# Design review: a minibinder against a tyrosine phosphatase domain protein

The binder covers an exposed β-strand and the neighboring helices and loops of a tyrosine specific protein phosphatases domain-containing protein from a Gemmatimonadota bacterium. This surface mixes small hydrophobic side chains with a tryptophan and several charged groups.

Target sequence: MLSREEAERYEPGLKEICISISDPDAEPAGVSAQFVAVLRLHFDDITERYEQSDILFAADHARAITEFLDKWPDPERVMVHCNMGVSRSPAVALGLCDARGWATAALERSHPGWNRLVRGVMNKTTTNTNPRRST

Starting binder, 75 residues: NNERELFEKEYESYKDGKLERYKASAELEPGKVLVAVYNKRSGSLILSLVPVDEDMTEDEIRALAEKRIKEIISQ

The two are predicted to dock like this:
């Protein structure tokens, strides 16, 4: 539970935006009002559906992230946090880096267990908004 | 040319008598250094881009990145 409590006590001191990830039925984390913007997402830390109630990361979530980042093209910091599990926040961070052309090598080495569905859907959604002919 | 990993380092901090552990990294971008700080307990990950001056040496850039990492950890 420290991830939720830590996010709730974090005080942004710069132009910082937040992407807050929770399980579908979890109470949202109470993040600082001093973030310039907060995007809240709810999805399970899974890569395939096992039950009807499971929520996979999908194109709608990726589109929300893209639209959020488009409103804030030069944030000084981006916080990505998750109240349960440890593979969703690195996956979103990596997908963000992929979309912005930021380096990913250190994050990949540090977080080899990232959720592959999340990053893959983010990359697919970005590619679908740019009509390039890559095979 | 400017895309390179500068370092990866683990950090510790005490908060309310508890030991917190972090994994942090810094990579050079054109005109900026990308800092990533991951709290191993919470799963929170913060990305920060820190502007660098054209005349900064690699050692100065490393020090700037570590300063930002410590600021993030102390917040």
């Amino acid at each position: 539970m420290l991830s939720r409590e830590e996010a709730e006590r974090y005080e942004p001191g710069l132009k910082e935006i937040c992407i807050s990830i929770s399980d579908p039925d979890a109470e949202p984390a109470g993040v600082s009002a001093q973030f310039v913007a907060v995007l809240r997402l709810h999805f399970d830390d899974i890569t395939e559906r096992y039950e009807q109630s499971d929520i996979l990361f999908a194109a709608d979530h990726a589109r929300a992230i893209t639209e959020f980042l488009d409103k804030w093209p030069d944030p000084e910091r981006v916080m990505v946090h998750c109240n349960m599990g440890v593979s969703r926040s690195p996956a979103v961070a990596l997908g963000l880096c992929d979309a912005r052309g930021w380096a990913t090598a250190a994050l990949e080495r540090s977080h080899p267990g990232w959720n592959r569905l999340v990053r893959g859907v983010m990359n697919k959604t970005t590619t679908n908004t740019n009509p390039r002919r890559s095979t | 040319n400017n895309e390179r990993e500068l370092f990866e380092k683990e950090y510790e901090s005490y908060k309310d008598g508890k030991l917190e552990r972090y994994k942090a990294s810094a990579e050079l971008e054109p005109g900026k250094v990308l800092v990533a700080v991951y709290n191993k307990r919470s799963g929170s990950l913060i990305l920060s881009l820190v502007p660098v001056d054209e005349d900064m040496t690699e050692d100065e850039i490393r020090a700037l990145a570590e300063k930002r990492i410590k600021e993030i950890i102390s917040q």

All structures and binding effects here are computed, not measured. Each variant is compared with the template, the best design so far, and its substitutions carry forward only if it becomes the new template. Substituted residues are always the binder's.

## The sheet face and flanking loops

As far as binding the target goes, aspartate in place of Glu27 with isoleucine in place of Tyr38 is predicted to be detrimental. In the template, Glu27 rests on the target's Ala103 and Ala106, and Tyr38 on its His111. The variant has no reliable placement; either shorter side chain may fail to reach its partners.

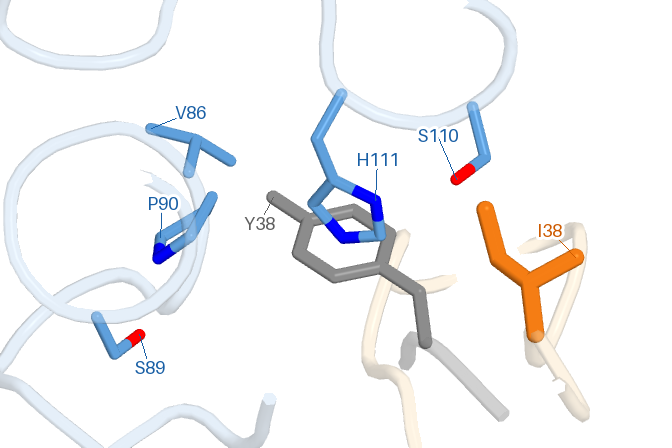
Isoleucine (orange) in place of Tyr38 (gray), with target residues including Pro90, Ser110 and His111 in blue. Only one of the repeated predictions is pictured each time, with dashes for its possible hydrogen bonds; only those that persist from model to model count as bonds in the text.

Serine in place of Glu3 with valine in place of Ser42 computes as negative for binding. Glu3 only grazes the target's Ala103, while Ser42 hydrogen-bonds to its Glu6 and, through the backbone, its Ser3. Valine has no hydroxyl, which may explain why the complex becomes uncertain, though the two loop substitutions are not separated.

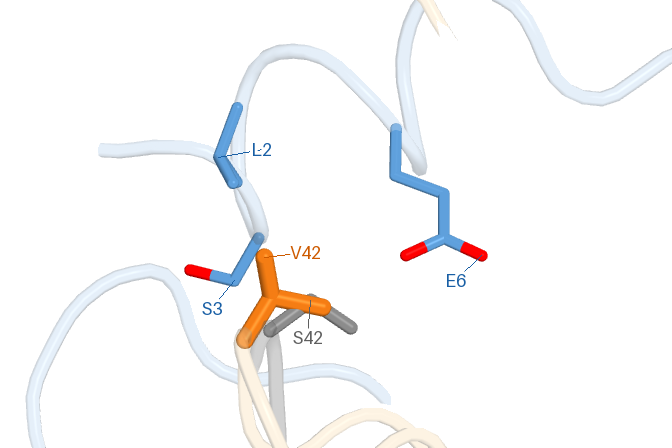
Valine in place of Ser42, overlaid on the template's pose near target Leu2, Ser3 and Glu6.

The bottom line on lysine in place of Asp16 with proline in place of Leu49 is poorer predicted binding. Asp16 forms a salt bridge with the target's Arg9; Leu49 pairs backbones with its Glu76 and leans on its Trp102. No dependable complex emerges. Lysine reverses a charge and proline lacks a backbone NH, so either could be responsible.

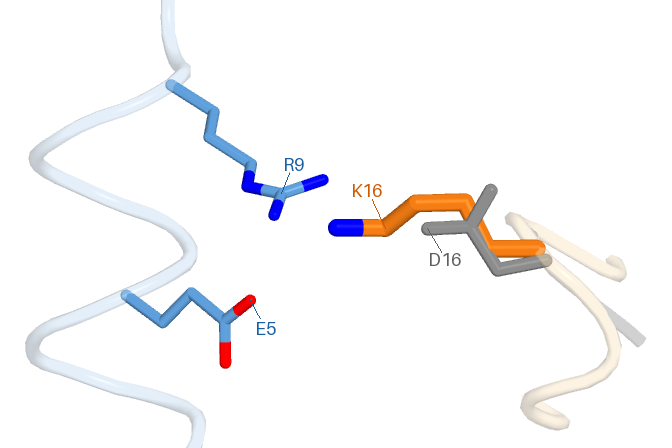
Lysine in place of Asp16, overlaid on the template's pose near target Glu5 and Arg9.

With methionine in place of Tyr38, the binder is expected to bind less tightly. This substitution alone leaves its placement unsettled. A flat aromatic ring probably suits the target's His111 better than a flexible chain does, consistent with the earlier isoleucine variant.

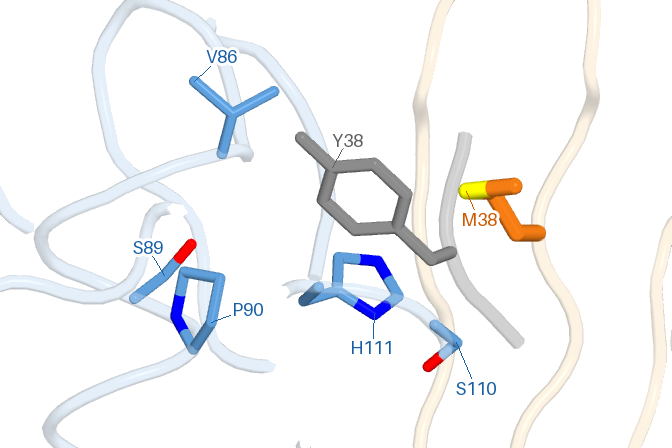
Methionine in place of Tyr38, beside target Pro90, Ser110 and His111.

## The pairing strand

For binding, the combination of asparagine in place of Asp16, threonine in place of Ser25 and isoleucine in place of Ser44 is modelled as detrimental. Ser25 brushes the target's Ala106, and Ser44 skims its Ser3 and its strand from Met79 to His81. With no trustworthy model of the variant, crowding by branched side chains and loss of the salt bridge to target Arg9 both remain plausible.

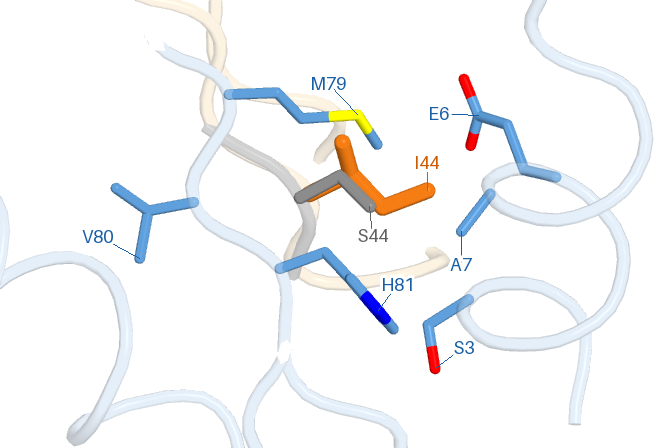
Isoleucine in place of Ser44, overlaid on the template's pose near target Met79, Val80 and His81.

Computed against the template, threonine in place of Ser48 is negative for binding. The serine hydrogen-bonds to the backbone of the target's Glu76 and lies against its Arg77. Threonine keeps a hydroxyl, yet the binder no longer seats convincingly, suggesting that a branch so near the backbone fits poorly here.

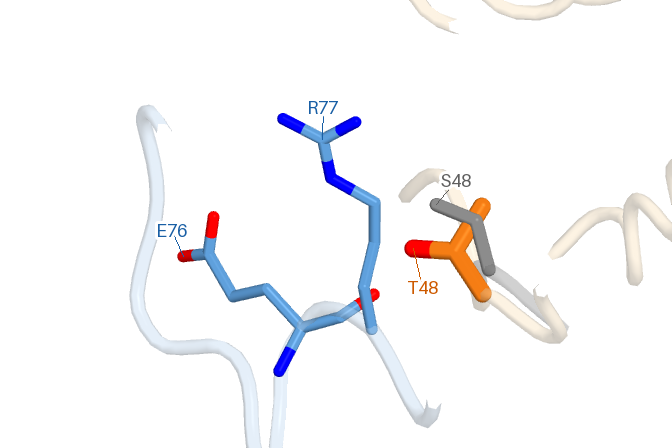
Threonine in place of Ser48, overlaid on the template's pose near target Glu76 and Arg77.

## The sheet over the target's helices

The verdict on tryptophan in place of Glu8 with phenylalanine in place of Ala36 is that predicted binding is essentially unaffected. Phe36 keeps alanine's contact with the target's Leu107 and also reaches its Cys97. Trp8 gives up a hydrogen bond to target Ser110 and merely grazes Arg109, while the binder's Gln75 leaves target Tyr10. Gains and losses may cancel, and the template stays.

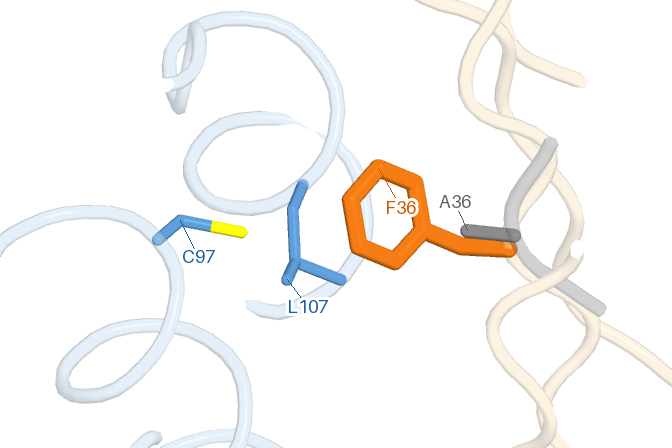
Phenylalanine in place of Ala36, beside target Cys97 and Leu107.

With leucine in place of Tyr22, weaker binding is expected. Tyr22, on the second strand, has no steady partner on the target, and the variant cannot be placed reliably, so contacts do not explain the result. The ring may support the binder's own fold.

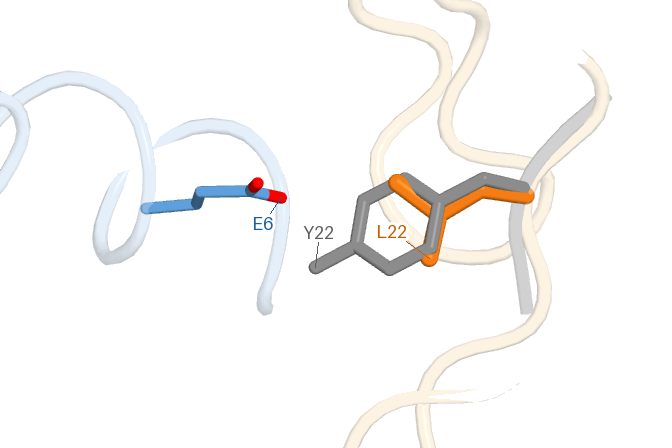
Leucine in place of Tyr22, overlaid on the template's pose near target Glu6.

As far as binding goes, histidine in place of Glu8 is predicted to be neutral. Histidine preserves the hydrogen bond to the target's Ser110, so a negative charge seems unnecessary here. Elsewhere, the binder's Arg4 meets target Ala103, while its Leu45 and Ser48 lose their packing against target Leu107 and Arg77, respectively.

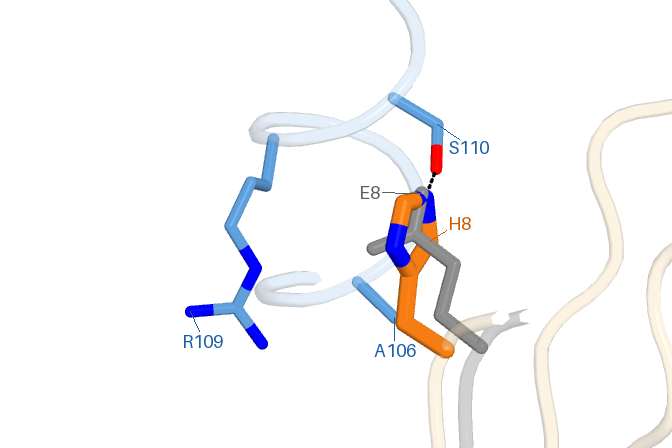
Histidine in place of Glu8, beside target Ala106, Arg109 and Ser110.

Phenylalanine in place of Glu29, asparagine in place of Ala36 and valine in place of Tyr38 together compute as negative for binding. The original residues lie against the target's Trp102, Leu107 and His111, respectively, and the new arrangement is unresolved. Losing the tyrosine ring could suffice, though a polar amide beside leucine may also cost something.

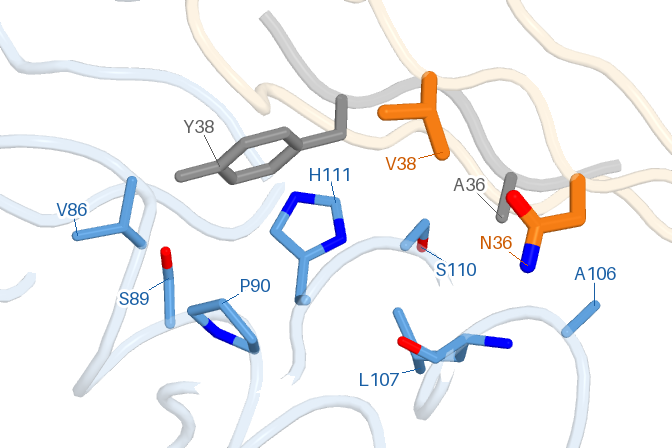
Valine in place of Tyr38 and asparagine in place of Ala36, beside target Pro90, Leu107 and His111.

## Around the target's tryptophan loop

The bottom line on glutamine in place of Glu29 is greatly improved predicted binding, and this variant becomes the template. Glutamine retains the contact with the target's Trp102 and the hydrogen bond to its Ala103 backbone, and now also packs against Ala103. A neutral amide is probably easier to bury against this loop than a carboxylate. The binder's Glu5, Glu8 and Glu27 gain contacts with the adjoining helix, including a hydrogen bond from Glu27 to the backbone of target Ala105, while its Leu34, Ser48 and Gln75 lose some packing.

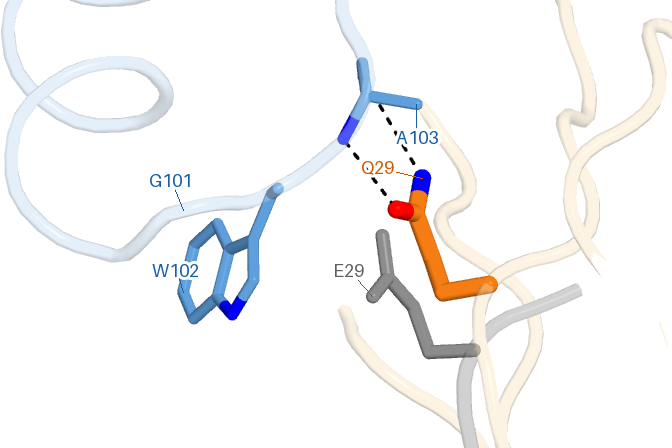
Glutamine in place of Glu29, beside target Gly101, Trp102 and Ala103.

With aspartate in place of both Glu3 and Glu5, plus glutamate in place of Lys23, the binder is expected to bind far less tightly. In the template, Glu3 touches target Ala103, Glu5 bonds to the target's Ala106 backbone and Arg109, and Lys23 bonds to its Ser110 backbone. The variant finds no convincing fit. Shorter acids may not reach, and glutamate cannot replace lysine as a hydrogen-bond donor.

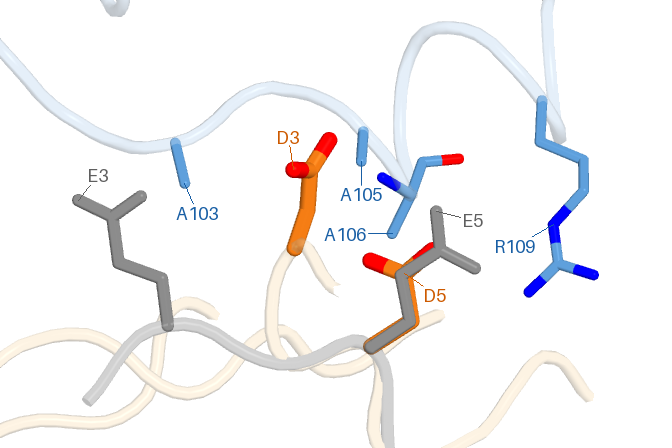
Aspartate in place of Glu3 and Glu5, overlaid on the template's pose near target Ala103, Ala106 and Arg109.

## The outer strands

For binding the target, isoleucine in place of both Glu5 and Leu47, with glutamine in place of Ser48, is predicted to be beneficial, and all three carry forward. Ile5 packs against the target's Ala105, Ala106 and Arg109, while the binder's Glu8 takes over the salt bridge. Ile47 keeps the backbone pairing with target Val78 and shifts its packing from Ala93 to Trp102. Gln48 still bonds to the target's Glu76 backbone, and adds packing on Glu76 and Arg77 and a hydrogen bond to the latter. Its longer reach may help, but no single substitution can be credited.

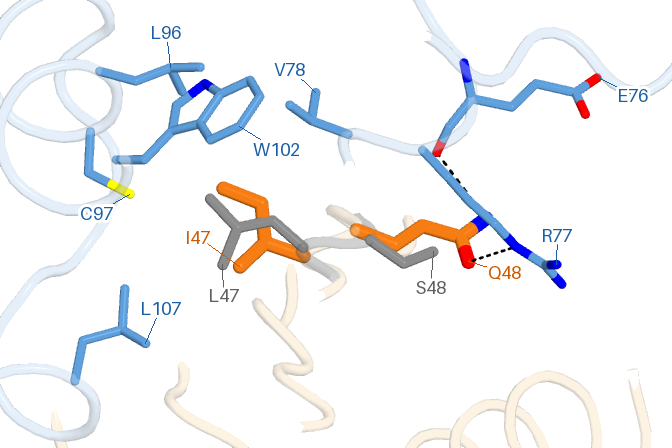
Isoleucine in place of Leu47 and glutamine in place of Ser48, beside target Glu76, Arg77, Val78 and Trp102.

Computed against that template, asparagine in place of Glu3 with valine in place of Glu8 is positive for binding, and both are kept. Asn3 brushes the target's Ala103, where Glu3 has no steady contact. Val8 trades the bonds to target Arg109 and Ser110 for glancing contact, and the binder's Ala36 settles against target Leu107. The contacts explain little; shedding two negative charges may make this edge easier to bury.

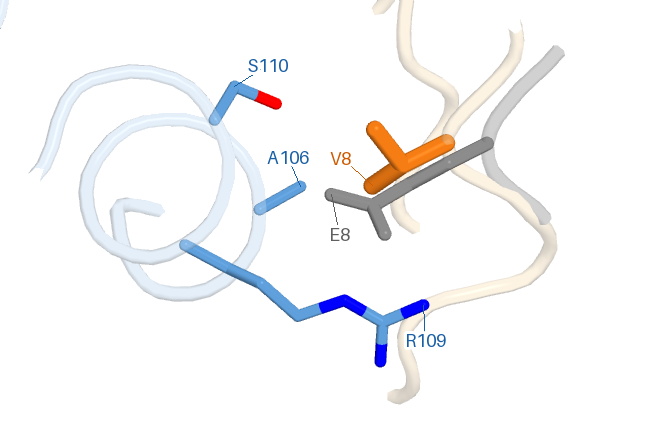
Valine in place of Glu8, beside target Ala106, Arg109 and Ser110.

## The hydrophobic patch between strand and helix

The verdict on valine in place of Ser25 with phenylalanine in place of Leu34 is much poorer predicted binding. Ser25 skims the target's Ala106 and Ser110, and Leu34 rests on its Ala103. The resulting complex is poorly defined, perhaps because one or both larger side chains hold the sheet away from the target.

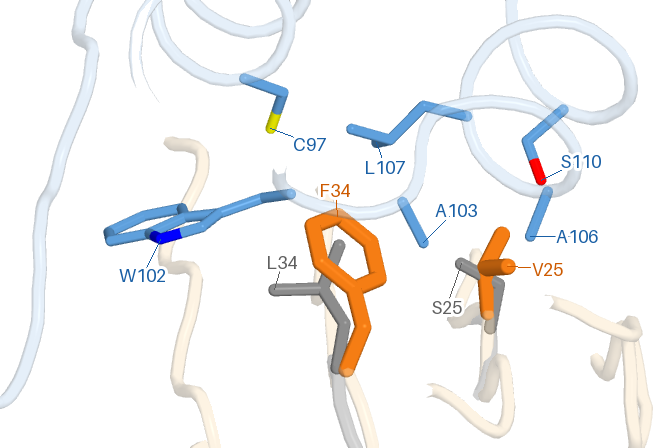
Phenylalanine in place of Leu34 and valine in place of Ser25, overlaid on the template's pose near target Trp102, Ala103 and Ala106.

With valine in place of Glu27, the binder is expected to bind much less tightly. Glu27 lies along the target's Ala103, Ala105 and Ala106 and hydrogen-bonds to the backbones of the last two. These begin a helix, where free NH groups welcome a carboxylate. Valine cannot cap them, a likely reason that no clear binding mode remains.

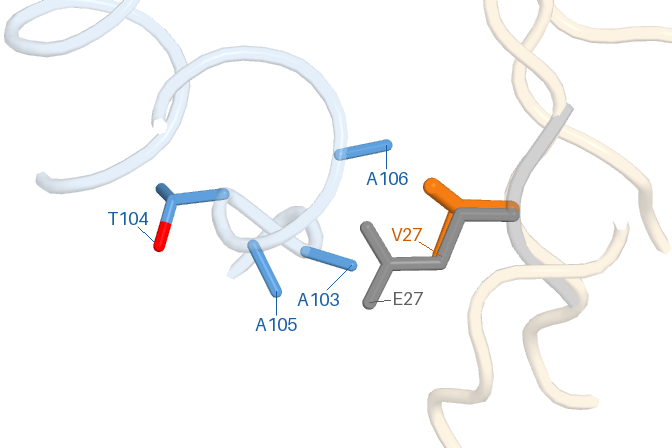
Valine in place of Glu27, beside target Ala103, Thr104, Ala105 and Ala106.

As far as binding goes, arginine in place of Ile47 is modelled as strongly detrimental. Isoleucine nestles against the target's Val78 and Trp102, whereas the variant has no credible placement. A long, charged side chain probably cannot be accommodated in this nonpolar space.

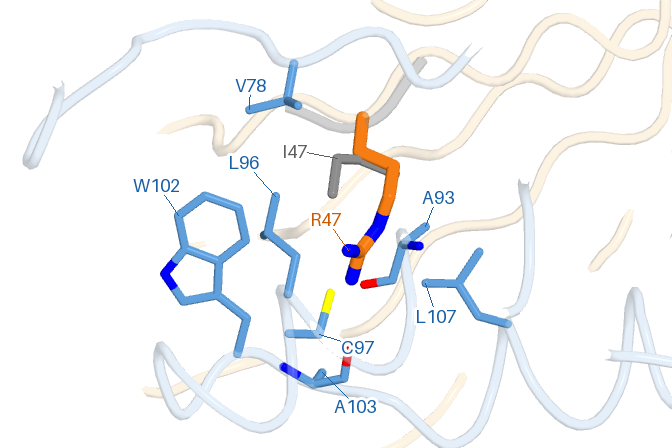
Arginine in place of Ile47, overlaid on the template's pose near target Val78, Ala93 and Trp102.

Serine in place of Ile5 with leucine in place of Ile47 computes as roughly flat for binding, so the template stays. Ser5 exchanges isoleucine's packing for a hydrogen bond to the target's Arg109. Leu47 keeps the backbone bond to target Val78 and packs against Ala93 and Trp102. Both positions may tolerate these alternatives, or their effects may offset each other.

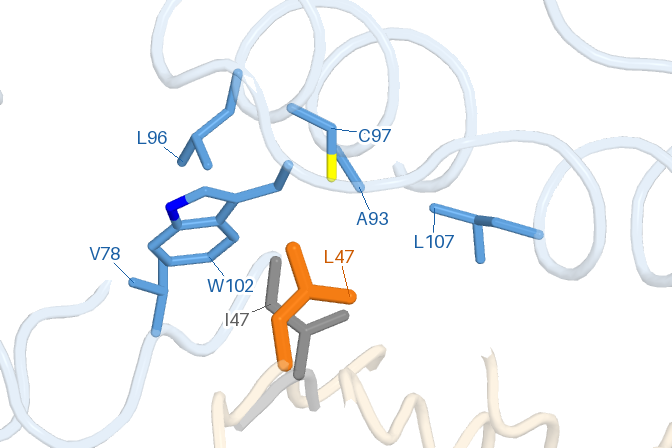
Leucine in place of Ile47, beside target Val78, Ala93 and Trp102.

## The whole interface

The best design carries Asn3, Ile5, Val8, Gln29, Ile47 and Gln48. It is predicted to bind far better than the start, with a confidently modelled interface.

Final sequence: NNNRILFVKEYESYKDGKLERYKASAELQPGKVLVAVYNKRSGSLIIQLVPVDEDMTEDEIRALAEKRIKEIISQ

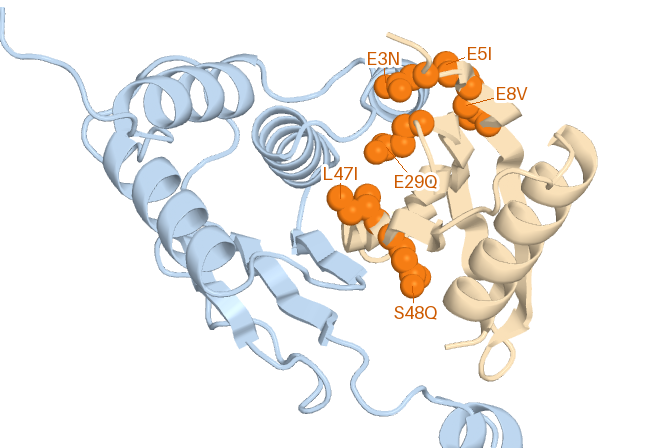
The final complex, with the target pale blue, the binder pale orange and side chains that differ from the start as orange spheres.

The predictions favor a binder strand that pairs with the target's Val78 and Val80 and presents aliphatic side chains: leucine at binder positions 45 and 49, and isoleucine or leucine at 47. Glutamine at 48 appears to suit the target's Arg77. Across the binder's sheet, they favor neutral Gln29 against target Ala103, Glu27 capping the target's helix, and aromatic Tyr38 against target His111. Binder Tyr22 is worth retaining, while positions 3, 5 and 8 accept uncharged residues.

Single substitutions argue against arginine at binder position 47, threonine at 48, valine at 27 and loss of the ring at 22 or 38. Less directly, combined variants caution against proline in the pairing strand, charge reversal at 16 or 23, and added bulk at 25, 34 or 44.